# Mutating a minibinder against a Pandoraea TetR family regulator

A threonine sits between two tyrosines on one helix of this target, offering a hydrogen-bonding hydroxyl in a largely hydrophobic stretch. The target is a TetR family transcriptional regulator from Pandoraea, and a 64-residue minibinder meets that threonine with its first and third helices. Nothing here comes from experiment: every structure and every effect on binding is predicted.

Target sequence: MPTPHDSCLTERHLILFAKIVRSFAGYERLIDDAAITLSKADPTCFSLLTRGNDFRARRTMLLDVLRQVDYPMDRYDRISAQLLIPYTYSMLLHDIVHSEWTRHVPSNGIQPAWIFRCAPSVLPVRDWSDTGVEDPLPRSADEYSYTLEQLETVADTLSEGRRDFAAYLLAAGLLCATP

Starting binder: MNPTKKDLEMLFKINKLIRELVKIMDSKDFNENASDEEKKKMRDILRRLMKFHGDFIKKFFRIR

The threonine is target T88. Mutations are always in the binder, and each round is compared with the parent sequence, meaning the best design so far.

## Round 1: N15→H and I57→Y

Put simply, N15→H with I57→Y is predicted to make this binder stick far more tightly. On helix 1, H15 keeps the asparagine's hydrogen bond to target T88 and adds one to Y89, with its ring nestled against both and against target I85 and T157. On helix 3, Y57 still meets target Y87, but now also touches T88 and hydrogen bonds to R56.

Both rings plausibly fill space while supplying polar partners, though the pose shifts and neither can take sole credit. Both carry forward.

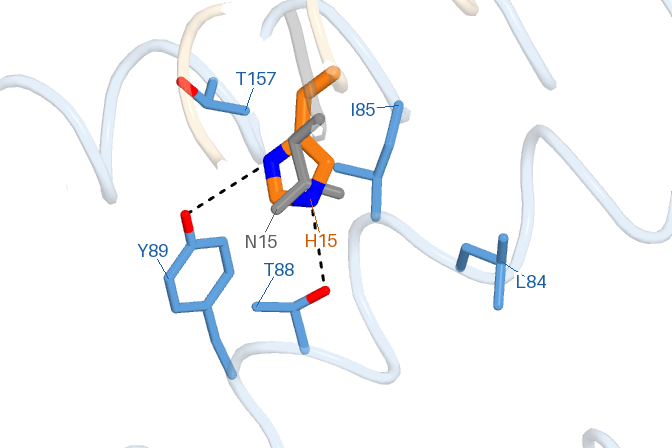
N15→H among target I85, T88, Y89 and T157, with the old side chain gray, the new one orange and target residues blue. Dashes in these pictures mark polar contacts in a single prediction; a bond that most other predictions lack is treated as absent in the text.

## Round 2: T4→Q, K23→R, L46→F and R64→Y

The binder with these four mutations should, by prediction, bind less avidly than the parent sequence. Binder K23 forms a salt bridge with target D164, whereas R23 finds no lasting partner despite having the same charge. Q4 gains hydrogen bonds to the target backbone and Y64 reaches target M91 and Y144, but the binder shifts, costing helix 3 some packing. The set is dropped.

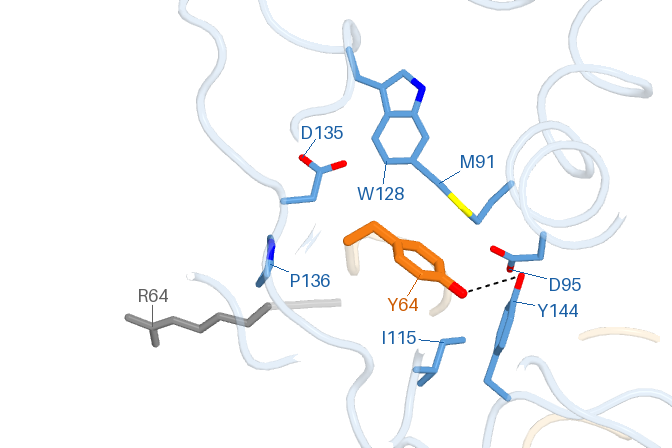
R64→Y near target M91 and Y144, with the old binder laid onto the new pose.

## Round 3: P3→E, T4→Q, D26→E and R43→M

On this prediction, these mutations would make binding stronger. Binder R43 touches target D74, while M43 also lies against target R78, perhaps because a neutral chain suits that arginine better than another positive charge. Q4 adds a hydrogen bond to the backbone of target E143, E26 preserves the salt bridge to target R78, and position 3 stays out of steady contact. All four join the parent sequence.

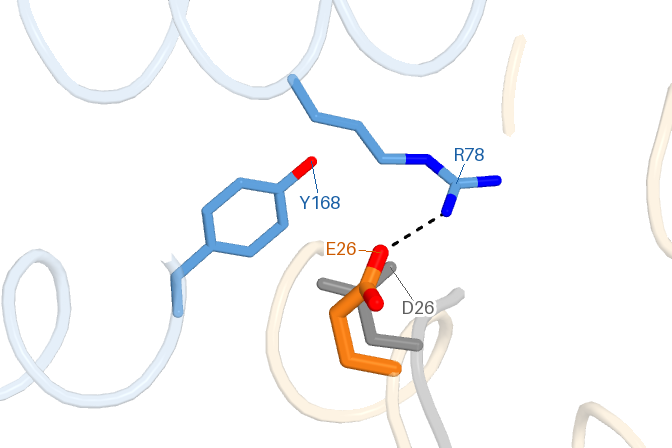
D26→E beside target R78 and Y168.

## Round 4: F12→Y and I18→L

The modelled complex with this variant holds together far less tightly than with the parent sequence. Binder F12 rests against target Y89, T153 and V154, but Y12 keeps only T153, and binder H15 loses its hydrogen bond to Y89. The added hydroxyl may fit poorly here, although L18 also loosens contact with target A81. Neither is kept.

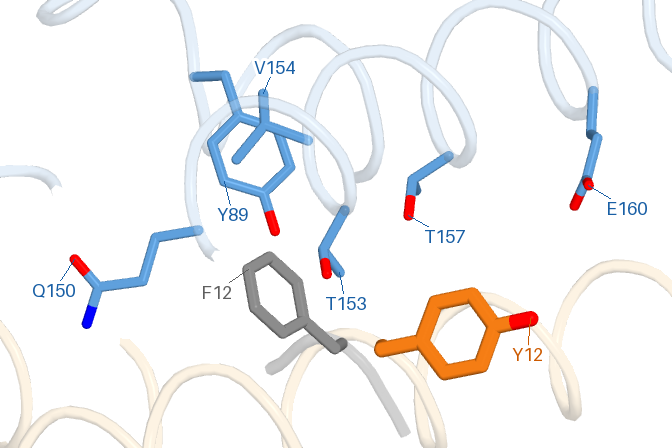
F12→Y among target Y89, Q150, T153 and V154.

## Round 5: K5→Q and H53→N

The change is K5→Q plus H53→N, and the predicted hold on the target is tighter. Binder K5 only grazes the surface, whereas Q5 leans on target S107 and hydrogen bonds to S145 and Q150. An amide can both donate and accept, which probably suits this polar patch. N53 retains the histidine's contacts with target L84 and T88, and binder E9 and F12 also pick up target Q150. Both mutations carry forward.

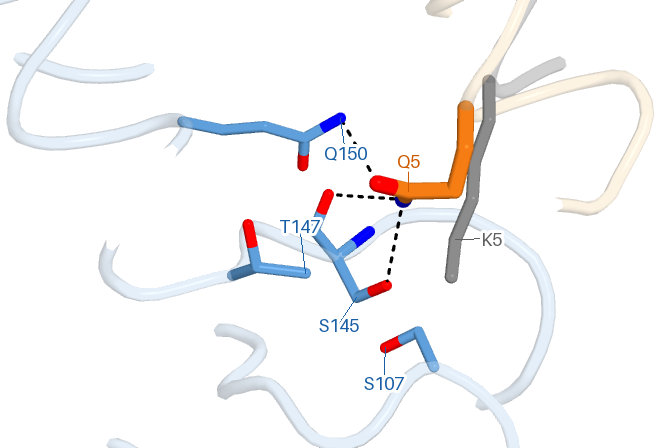
K5→Q near target S107, S145, T147 and Q150.

## Round 6: R19→H and R64→V

This pair is expected to leave the binder less able to bind. Binder R19 forms salt bridges with target E160 and D164. The shorter, mostly neutral histidine still touches both and hydrogen bonds to D164, but likely cannot replace the charge pairing. V64 also gives up contact with target L137. The parent sequence stays.

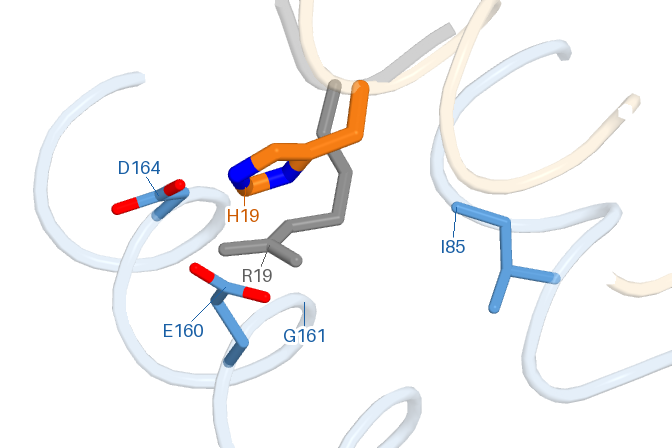
R19→H near target I85, E160 and D164.

## Round 7: Q4→E and R64→Q

Put simply, the binder is predicted to stick about as well as before with Q4→E and R64→Q. Position 4 loses its hydrogen bonds to the backbone of target E143 and Y144, and position 64 leaves target L137. These contacts near the binder's ends apparently contribute little. Neither mutation is adopted.

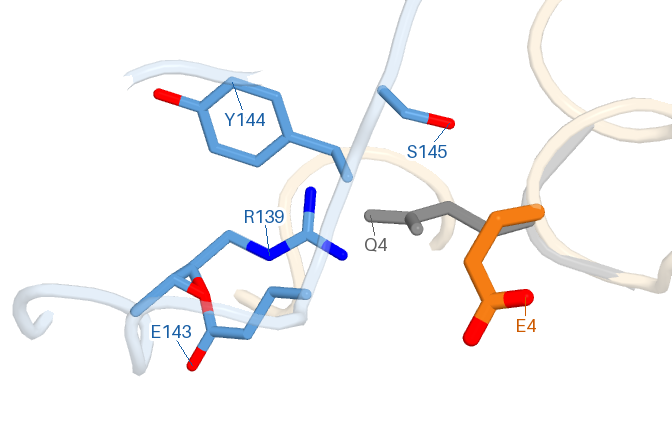
Q4→E beside target E143, Y144 and S145.

## Round 8: M25→E and R47→F

The binder with M25→E and R47→F is expected to bind far less avidly than the parent sequence. Where M25 simply rests on target R78, E25 adds a salt bridge but also brings its charge close to target D74. F47 forfeits the arginine's salt bridge to target D77, and binder L46 loses its packing. Repulsion and lost attraction may both contribute, and the pair is dropped.

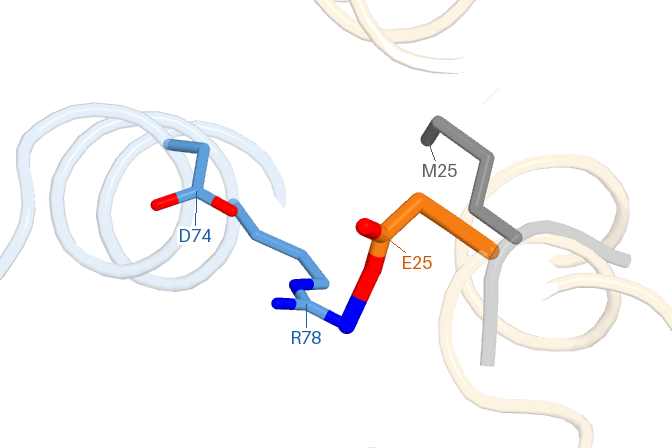
M25→E near target D74 and R78.

## Round 9: Q4→K, F12→I, M43→L and F61→W

On this prediction, the combination would make binding weaker. I12 loses the phenylalanine's contacts with target Y89, Q150 and V154, and L43 lets go of target R78. W61 gains target L92 and a hydrogen bond to the T88 backbone, seemingly too little to compensate. None is kept.

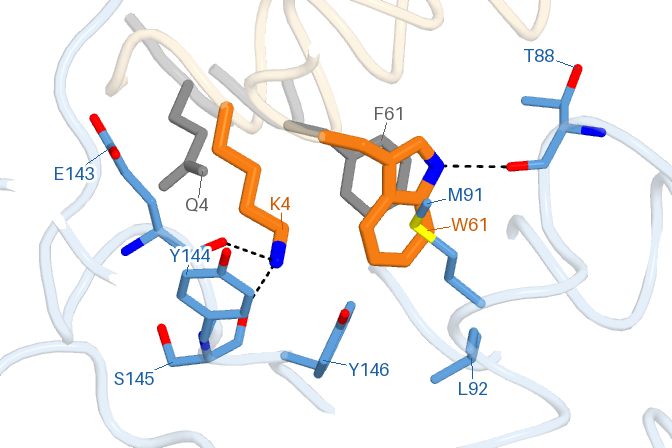
F61→W and Q4→K with target T88, M91, L92, E143 and Y146.

## Round 10: I18→E, N53→G, Y57→N and F61→W

This variant is computed to bind far less tightly than the parent sequence and is discarded. It cannot be placed reliably, so its contacts are unknown. In the parent sequence, binder I18, N53 and Y57 cover target A81, L84, Y87 and T88. A new charge and smaller side chains plausibly suit that surface poorly, and glycine may destabilize the binder's helix.

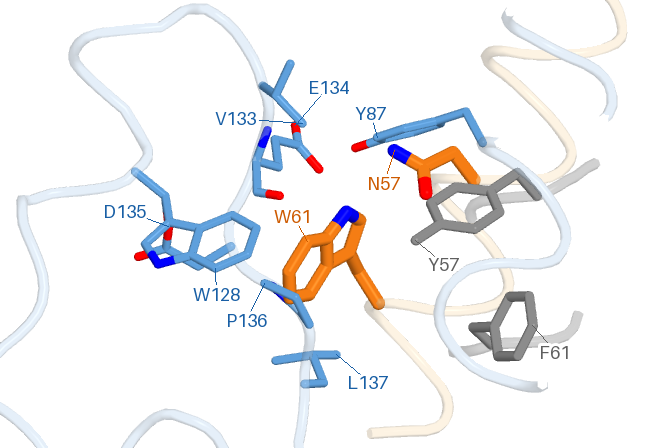
F61→W and Y57→N near target Y87, W128 and P136, with the variant laid onto the earlier design's pose.

## Round 11: L11→F and R19→F

With L11→F and R19→F, the predicted hold is far looser. Again, no trustworthy structure emerges to explain it. Phenylalanine cannot reproduce binder R19's salt bridges to target E160 and D164, and at position 11 it may crowd target T88. The parent sequence stands.

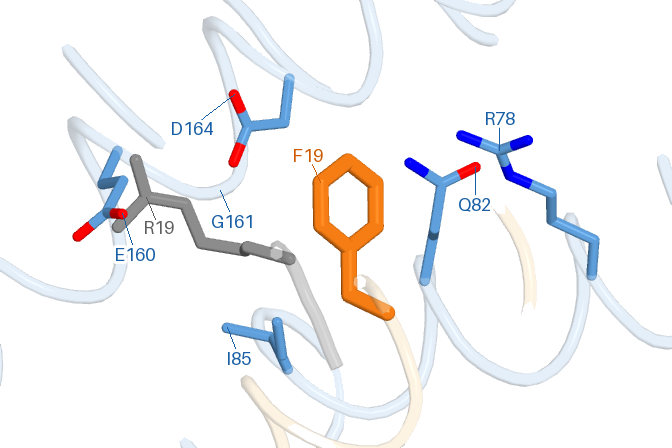
R19→F with target I85, E160 and D164.

## Round 12: F12→L and F60→I

These mutations are expected to leave the binder less able to bind. L12 keeps target T153 and V154 and adds T157, but loses Y89 and Q150. Binder F60 lies against target Y144 and Y146, while I60 merely brushes target R139. Aromatic rings probably match these tyrosines better, and both phenylalanines stay.

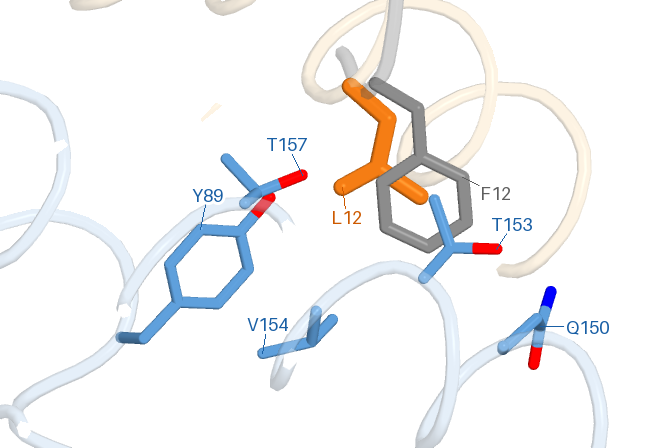
F12→L among target Y89, Q150, T153, V154 and T157.

## Round 13: Q4→R, I18→M, M25→L and F61→W

Put simply, this set leaves predicted binding about where it was. M18 and L25 have only faint contact with target A81 and R78, respectively, and binder Q5 loses some hydrogen bonds. Meanwhile, R4 gains a hydrogen bond to target Y146, and W61 gains one to the backbone of target T88. Gains and losses may cancel, and the parent sequence is unchanged.

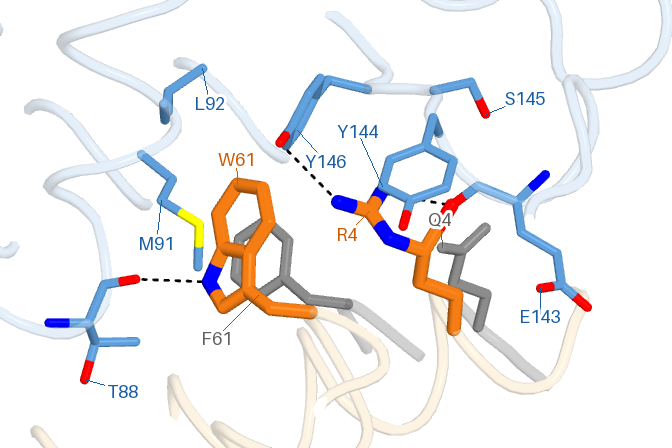
F61→W and Q4→R with target T88, M91, L92, E143 and Y146.

## Round 14: K23→L, E26→D, M50→Y and F60→L

With these mutations, the modelled binder should bind less avidly than the parent sequence. L23 cannot form the lysine's salt bridge to target D164, and L60 leaves target Y144 and Y146. D26 still pairs with target R78, and Y50 adds hydrogen bonds to target R59 and S80, but the losses appear to dominate. The set is dropped.

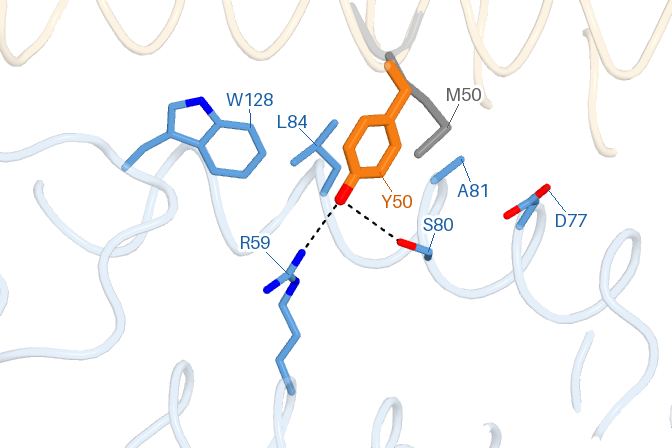
M50→Y near target R59, S80, A81 and L84.

## Round 15: R19→N and M50→N

On this prediction, R19→N and M50→N would make binding far weaker. N19 touches target E160 without the arginine's salt bridges, and N50 keeps target A81 but loses S80 and L84. The pose shifts, and binder H15's hydrogen bond to target T88 goes too. Asparagine may lack the charge for one site and the greasy reach for the other. Neither is kept.

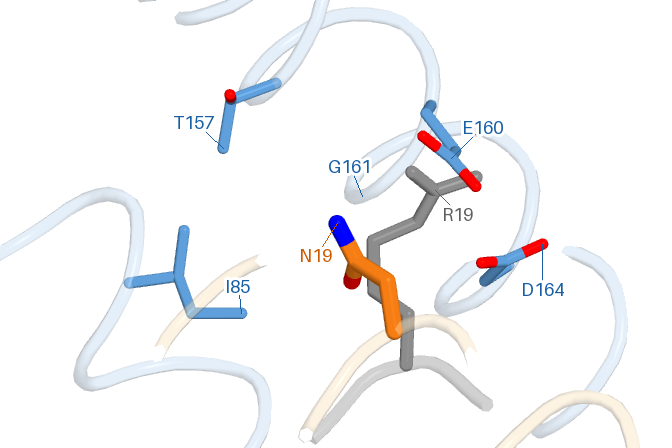
R19→N near target I85, E160 and D164.

## Round 16: L8→M, L11→V, M43→R and Y57→R

The computed complex with this variant is less tight than with the parent sequence. M8 keeps the leucine's partners, but the shorter V11 hardly reaches target T88. R43 loses target D77 and R78, and binder Q5 loses its hydrogen bonds. R57 adds a bond to the backbone of target Y87, apparently not enough to offset this. The set is dropped.

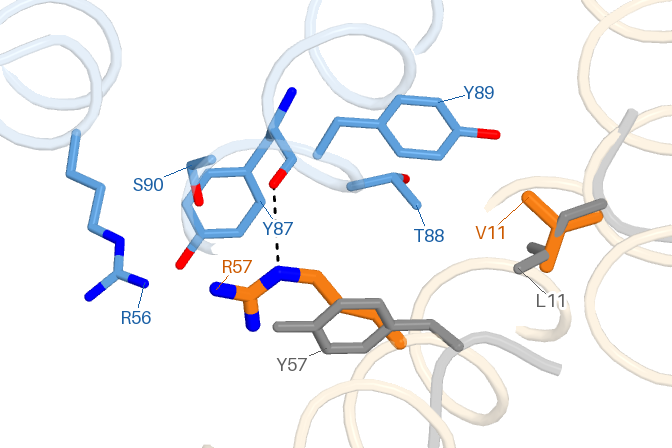
Y57→R and L11→V with target R56, Y87, T88 and Y89.

## What this target wants from a binder

The best design comes from round 5 and is predicted to bind far better than the start. It carries P3→E, T4→Q, K5→Q, N15→H, D26→E, R43→M, H53→N and I57→Y.

Final binder: MNEQQKDLEMLFKIHKLIRELVKIMESKDFNENASDEEKKKMMDILRRLMKFNGDFYKKFFRIR

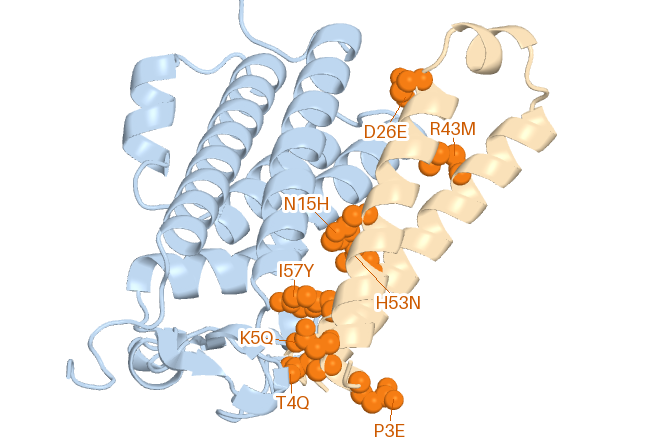
The final complex, with the target pale blue, the binder pale orange and side chains that differ from the start shown as orange spheres.

Because the mutations come in groups, preferences at single positions are inferences. Around target T88 and Y89, the predictions favor rings on the binder: phenylalanine at 12, a hydrogen-bonding histidine at 15 and tyrosine at 57. They also favor hydrophobic I18 and M50 over target A81, methionine at 43, an aromatic ring at 60, and amides at 5 and 53.

Alongside that packing, the favored designs match charges, with binder R19 facing target E160 and D164, K23 facing D164, R47 facing D77, and an acid at 26 facing R78. Binder positions 4 and 64 look more forgiving. The predictions argue against replacing F12 or R19, putting an acid at 25 beside target D74, or trading the packing at 18, 50 and 57 for short polar or acidic side chains.